Nanobody substitutions against a bacterial ParB-like protein

The target, a bacterial plasmid partition protein-like protein, ParB: MAHTLAVANQKGGVGKTSTTFHLAGAAARRGLRTLVIDADPQGNLTSSLGPADLAADSVGLADALSPNTDETLSDVIVQTEWEGVDLVPTTGTTLAAVQQEIASLSLGREHVMRQRLEQLGDTYELVLIDCPPSLDALSINAFTAASEVVVVTHADKYAGEGLIKLAGTMSQVRQFCARPDLRIAGIIFNAYDPNVKEQAHWYREINAAAEQMEIPVVHPPVPKRITLVECTFSGTRLDLSRDRRAADLVPIFDRHLRTLHPAS

The starting binder, a 119-residue nanobody: EVQLVESGGGLVQPGGSLTLSCAASGSIFSPYRMAWYRQAPGKKRELVAGIYRDGKTLYMDSVKGRFTISRDNAKNSVYLQMNSLRAEDTAVYYCAATLKRGGDSETYWGQGTLVTVSS

In silico complex, binder last:
């Protein structure tokens, strides 16, 4: 069965989505058969990674999760332009409505995504779920479906509170969603500048807190570089970018993926 | 191959507003991801705002809430509404069109339009 990583954050999706995008690039570089699921109703990962010919009203995750359709994940998967990387897209506004449909189920609401992923069998080696920014029915479904959760955060004063809140939600998933084995695989610090004293301070404080909570930190932190945003916007894999500055960033995400998915 | 022509730059007082326009020709416009970049004297050209084929937008933190990017595929045009302008917004603004190709991309640039924010 696939190794499934839910990529989650504590506030807003821009750093989370960029991390998911670049981890998918690292997976492509390793030749892993990879599925990326855009589980954020805003659809930003789909805008970045989706194939050039994807229709604005394409079927996607909403159709595969809705209790009112018979669509499967296999029915909605599209190929990206990156060999070996496929996508479950999110277009339009239907995923937000389907989230409410799932939340109103009397039975099995937390297991919808897991059941759909199980139908894929051994098709993929790696699954990356780009989680919504809120801790709601879609996030619970993503966590319940995942092997592990990857937390993307900034080194700031709010990150500690966010980590505690996320850990609390995961504790509830372990207790109430038949996932006693669910854990945080690691914390990725995004947009980090070690020359900013405030960030360096909070980086150290959050690393210390993570150690006390027995939560790994994934190294190295991702630096603040406009090149990462530009590649996400253009849909360009870092290693294929014509911007020479991108080449220096490739090893960061390759190392992150080796830490998060050490076996191939 | 797409050709891009910017317009709407000029001199404006702090707190003022401008609308930049970018007209595209020579290719079908709708598959392009469109963006505005700017380059202040002595600085690197930097992304300001982008708009995807599907209309989703992104903004750099320095302009979020003040600038609005939009596109009109029927008119082959992209716009940047700039409100609450500040002296640090002074730059040459470039329209860019990006087409994704096989894991890489091709970007086409306009010649730029100057925005000066001063008293």
């Amino acid at each position: 069965m696939a190794h499934t990583l839910a990529v989650a954050n504590q506030k807003g999706g821009v750093g989370k989505t960029s991390t998911t995008f670049h981890l998918a690039g690292a997976a492509a570089r390793r030749g892993l058969r990879t599925l990326v699921i855009d589980a954020d109703p805003q659809g930003n990962l789909t805008s970045s990674l989706g194939p050039a010919d994807l229709a604005a009203d394409s079927v996607g995750l909403a159709d595969a999760l809705s209790p009112n359709t018979d669509e499967t994940l296999s029915d909605v998967i599209v190929q990206t332009e990156w060999e070996g990387v496929d996508l479950v897209p999110t277009t339009g506004t239907t995923l937000a409505a389907v989230q409410q449909e799932i939340a109103s189920l009397s039975l099995g609401r937390e297991h919808v995504m897991r059941q759909r992923l199980e139908q894929l069998g051994d098709t993929y080696e790696l699954v990356l779920i780009d989680c919504p920014p809120s801790l709601d029915a879609l996030s619970i479904n993503a966590f319940t479906a995942a092997s592990e959760v990857v937390v993307v955060t900034h080194a700031d004063k709010y990150a500690g509170e966010g980590l505690i809140k996320l850990a609390g939600t995961m504790s509830q998933v372990r207790q109430f969603c038949a996932r006693p084995d669910l854990r945080i695989a690691g914390i990725i610090f995004n947009a980090y500048d070690p020359n900013v004293k405030e960030q360096a301070h909070w980086y150290r404080e959050i690393n210390a807190a993570a150690e006390q909570m027995e939560i790994p930190v994934v190294h190295p932190p991702v630096p603040k570089r406009i090149t990462l945003v530009e590649c996400t916007f253009s849909g360009t894999r870092l290693d294929l970018s014509r911007d020479r500055r991108a080449a220096d960033l490739v090893p960061i995400f390759d190392r992150h993926l080796r830490t998060l998915h050490p076996a191939s | 191959e797409v050709q891009l022509v910017e317009s709407g730059g000029g001199l404006v007082q702090p707190g003022g507003s401008l609308t930049l326009s970018c007209a595209a020709s020579g290719s079908i416009f709708s598959p392009y991801r469109m963006a505005w970049y700017r380059q202040a004297p002595g600085k690197k050209r930097e992304l300001v705002a982008g708009i995807y084929r599907d209309g989703k937008t992104l903004y750099m933190d320095s302009v979020k809430g003040r600038f609005t990017i939009s596109r009109d595929n029927a008119k082959n045009s992209v716009y940047l509404q700039m409100n609450s302008l500040r002296a640090e917004d002074t730059a040459v603004y470039y329209c860019a069109a990006t087409l994704k190709r096989g894991g890489d991309s091709e970007t086409y640039w306009g010649q730029g339009t100057l925005v000066t924010v001063s008293s």

The site combines the target's helical residues S47 and S48 with a helical stretch carrying F233 and S234. Target loops around them supply A52, E81, W82, T236 and R242. Numbering is sequential along each chain and follows no antibody scheme. All structures and binding outcomes here are computed predictions, and none comes from an assay. Each round makes a substitution in the template, the best design so far.

Round 1. Is it correct to say that R33F, in CDR1, outperforms the starting template?

Result: No; predicted binding is far worse. R33 hydrogen-bonds to the backbone of target S47, S48, F233 and S234, whereas the variant cannot be placed on the target with confidence. Phenylalanine's lack of a polar group may be the reason. The template stays.

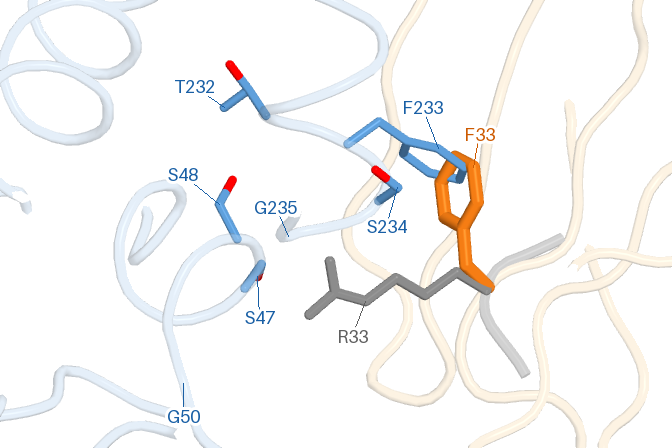
R33F, laid onto the earlier pose near target S47, S48, F233 and S234, with the old side chain gray, the new one orange and target residues blue. The close-ups each come from a single predicted structure, whose polar contacts are dashed; the text counts only contacts that most of the models share.

Round 2. How does D104G, in CDR3, stack up against the template?

Result: Ahead of it in predicted binding. D104 forms a salt bridge with target R242, while glycine only grazes target T236 and L240. Target E81 gains a salt bridge with binder K100 and loses a hydrogen bond to the backbone of binder G102. The aspartate may cost more to accommodate than its charge pairing repays. D104G is carried forward.

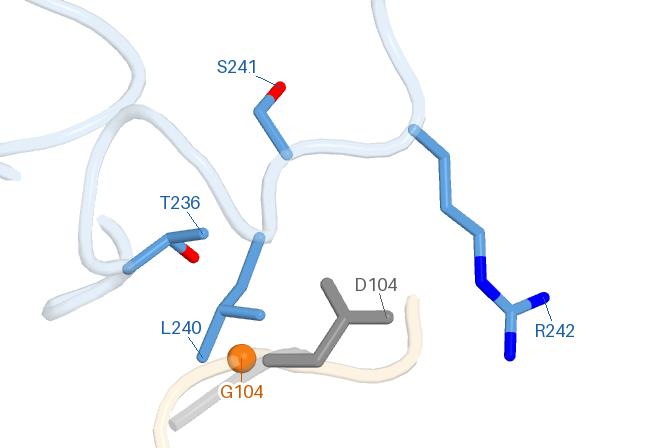
D104G with target T236, L240 and R242.

Round 3. Is the effect of T98I, in CDR3, on affinity positive, negative or null?

Result: Positive, by a large predicted margin. Threonine rests against target S234, and isoleucine reaches target F233 as well. The backbone of binder G103 also gains a hydrogen bond to target W82. A larger, nonpolar side chain probably covers the phenylalanine ring better. T98I joins the template.

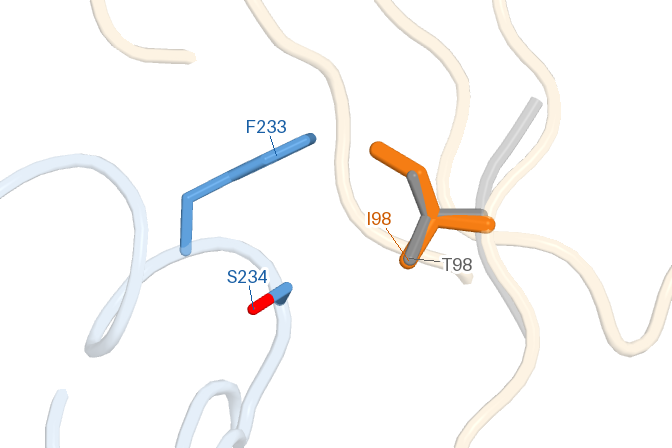
T98I with target F233 and S234.

Round 4. Does R53L, in CDR2, damage binding?

Result: It doesn't; predicted binding is stable. Arginine hydrogen-bonds to the backbone of target A52, which leucine merely brushes. The salt bridge from binder K100 to target E81 also goes, so neither contact seems essential. The template keeps R53.

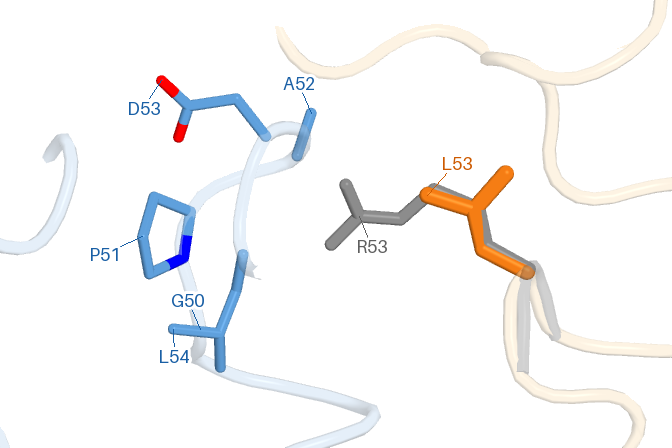
R53L with target P51, A52 and L54.

Round 5. Imagine a binder that differs from the template only by K56G, in CDR2. How would its affinity compare?

Result: Lower predicted affinity. K56 hydrogen-bonds to target S47, while glycine makes no lasting contact, and binder Y52 loses its hydrogen bond to target S48. Lysine may help hold CDR2 against these serines. K56 stays.

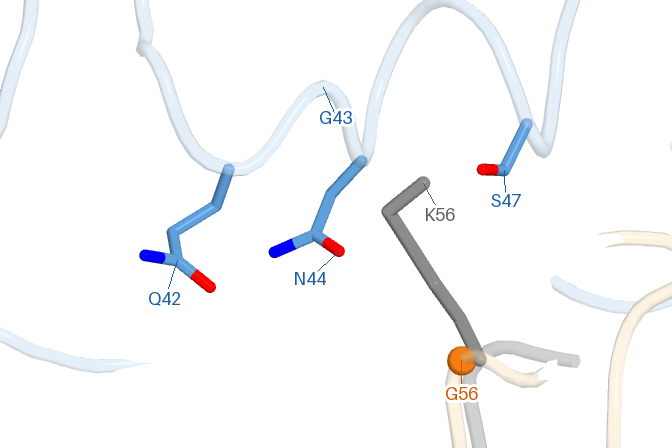
K56G with target G43 and S47.

Round 6. Does the Y52R variant, altered in CDR2, gain or lose affinity?

Result: It loses a great deal of predicted affinity. Like tyrosine, arginine lies against target S47 and F233 and hydrogen-bonds to target S48, and it adds bonds to the backbone of target T232 and F233. Elsewhere, binder R33 loses its packing against target S48, and binder K100 trades its salt bridge for a backbone hydrogen bond. These contacts do not explain so large a drop; burying a flexible, charged group in place of an aromatic ring might. Y52 stays.

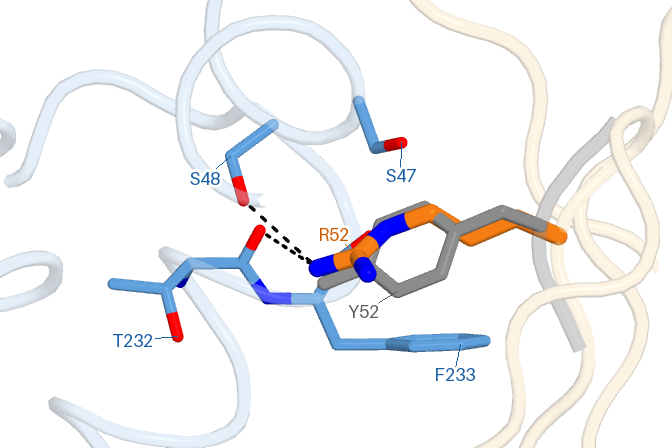
Y52R with target S47, S48, T232 and F233.

Round 7. Is it correct to say that R33V, in CDR1, outperforms the template?

Result: No; it is predicted to underperform. Valine still touches target F233 but makes none of arginine's hydrogen bonds to the target backbone. Binder Y32 and Y52 pick up bonds to the backbone of target S47 and F233, respectively, apparently without making up the loss. As with phenylalanine, a wholly nonpolar side chain seems ill suited here. The template is unchanged.

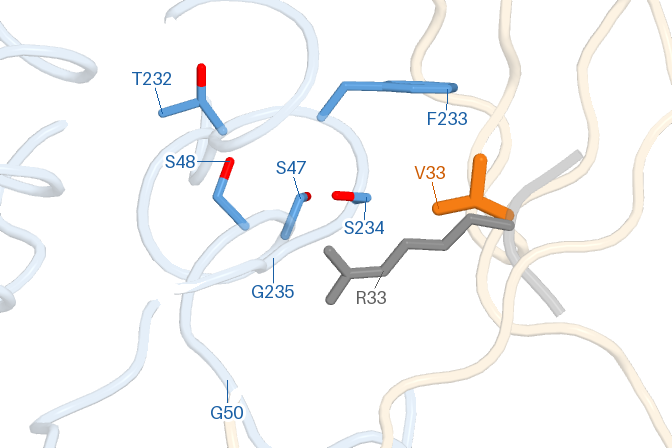
R33V with target S47, S48, F233 and S234.

Round 8. How does S105G, in CDR3, stack up against the template?

Result: Far behind it in predicted binding. Serine hydrogen-bonds to target T236, which glycine scarcely reaches. The links from binder K100 to target E81 and from binder G103 to target W82 vanish too, although the framework gains contacts. Losing the hydroxyl and freeing the backbone may unsettle the whole loop. S105 stays.

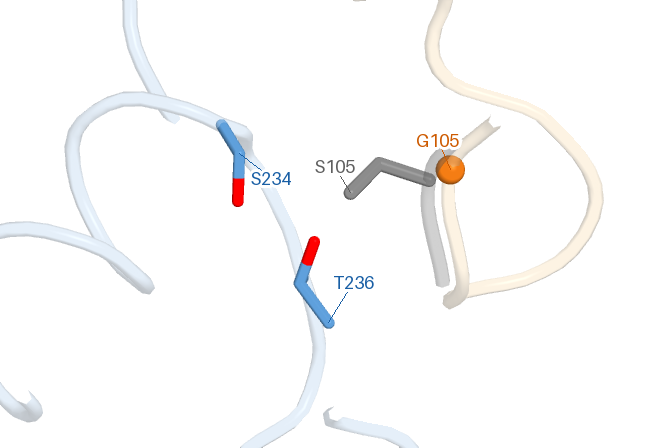
S105G with target S234 and T236.

Round 9. Is the effect of L58I, in CDR2, on affinity positive, negative or null?

Result: Essentially null, as modelled. Both side chains sit against target F233, and neighboring contacts shift with little net effect. Either branching pattern appears to give the ring adequate nonpolar cover. The template keeps L58.

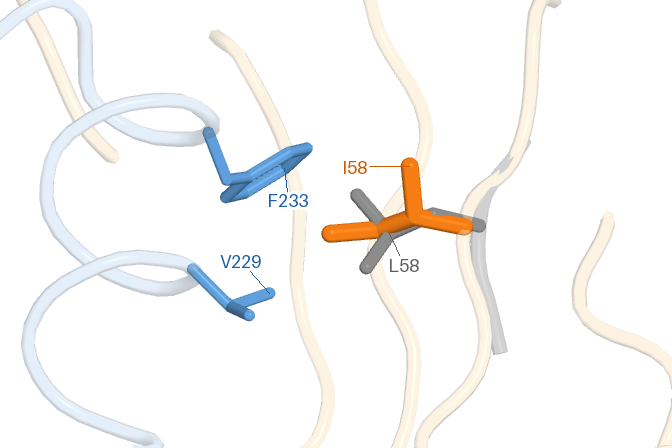
L58I with target V229 and F233.

Round 10. Does R33N, in CDR1, damage binding?

Result: It doesn't; predicted binding improves. Of arginine's contacts, asparagine retains the packing against target F233 and the hydrogen bond to its backbone. Binder K100 gives up target E81 and takes over bonding to the backbone of target S47 and S48, while binder G102 regains its bond to E81. A compact amide may supply the polarity that valine and phenylalanine lack while leaving room for the lysine. R33N is carried forward.

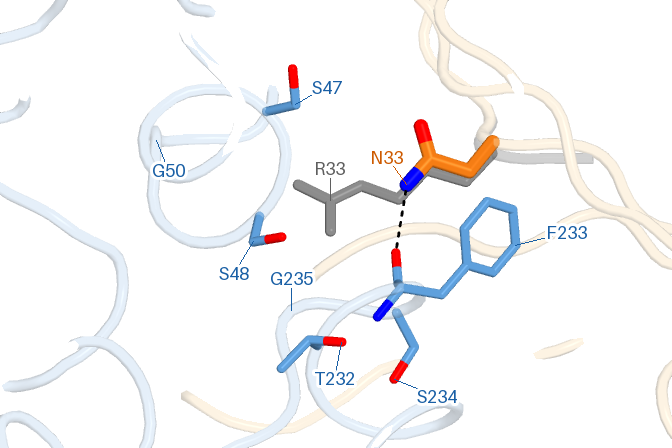
R33N with target S47, S48, F233 and S234.

Round 11. Imagine the template with only I51W added, in CDR2. How would its affinity compare?

Result: Comparable predicted affinity. Both residues make only glancing contact with target F233, so the extra bulk seems to add little to the interface. The framework gains contacts, while binder Y52 loses its bond to target S48. I51 stays.

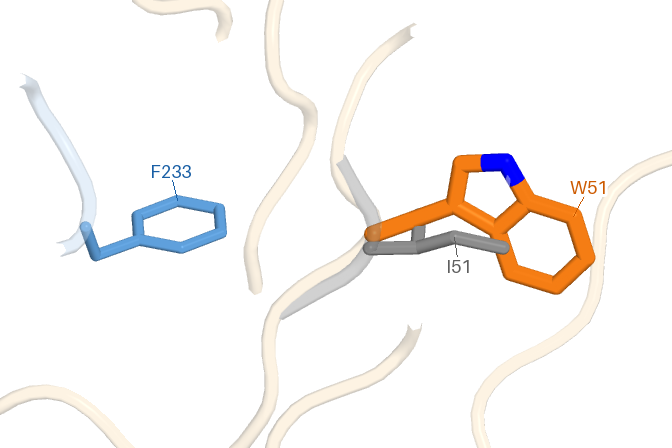
I51W with target F233.

Round 12. Does the K100R variant, altered in CDR3, gain or lose affinity?

Result: Neither; computed affinity is about the same. Both side chains hydrogen-bond to the backbone of target S47, S48 and G50, while the packing moves from target G235 to A52 and E81. Either long, positively charged donor appears to suit these backbone carbonyls. K100 stays.

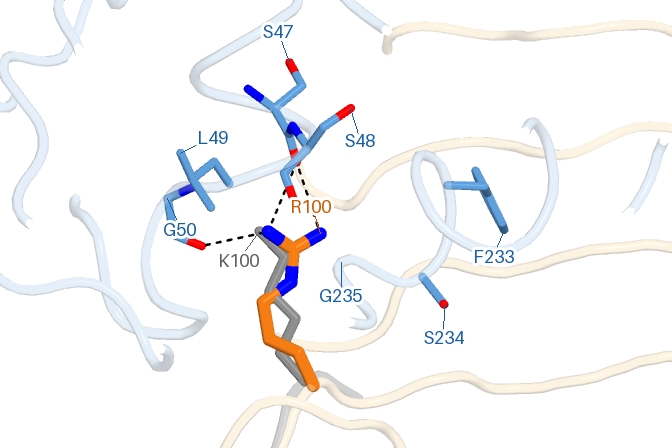
K100R with target S47, S48, G50 and G235.

Round 13. Is it correct to say that G104A, in CDR3, outperforms the template?

Result: No; predicted performance is on par. Glycine skims target G235, T236 and L240, and alanine settles against L240 without clear benefit. A small, uncharged residue seems sufficient. The template keeps G104.

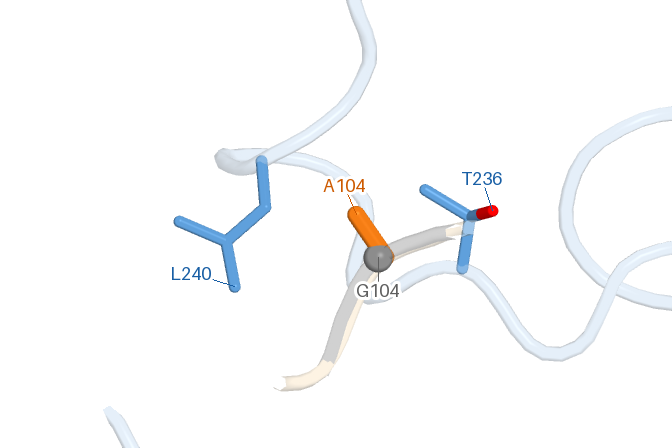
G104A with target T236 and L240.

Round 14. How does R101G, in CDR3, stack up against the template?

Result: Roughly level in predicted binding. Neither residue does more than graze target E81, which suggests the arginine contributes little. Binder E106 gains a salt bridge with target R242, and target E81 swaps its bond to binder G102 for packing with binder K100. R101 stays.

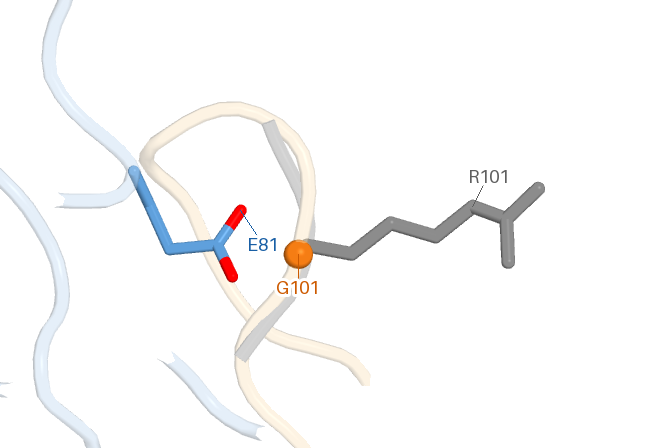
R101G with target E81.

The best design overall is R33N+T98I+D104G, predicted to bind far better than the start and modelled with a confident interface: EVQLVESGGGLVQPGGSLTLSCAASGSIFSPYNMAWYRQAPGKKRELVAGIYRDGKTLYMDSVKGRFTISRDNAKNSVYLQMNSLRAEDTAVYYCAAILKRGGGSETYWGQGTLVTVSS

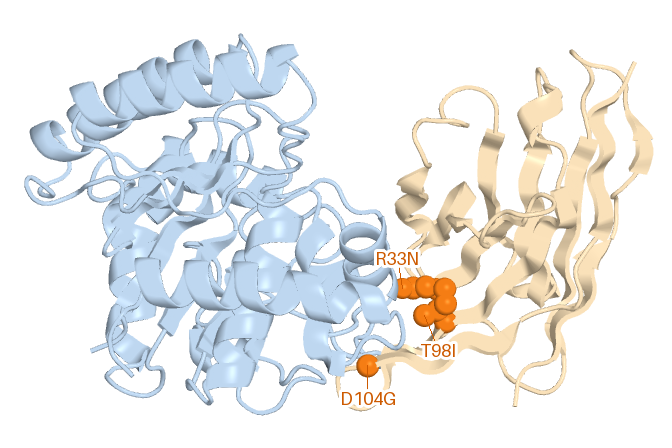
The final complex, with the target pale blue, the binder pale orange and the side chains that differ from the start as orange spheres.

What does this target want from a binder? The predictions favor surrounding target F233 with nonpolar and aromatic side chains: isoleucine at binder position 98, tyrosine at 52, and leucine or isoleucine at 58. Around that patch they favor hydrogen bonds, from binder N33 to the backbone of target F233, from lysine or arginine at binder 100 to the backbone of target S47, S48 and G50, from binder K56 to target S47, and from binder S105 to target T236.

In the binder, position 104 fares best small and uncharged, while 51, 53 and 101 tolerate the substitutions tried. The predictions disfavor phenylalanine or valine at 33, arginine at 52, aspartate at 104, and glycine at 56 or 105.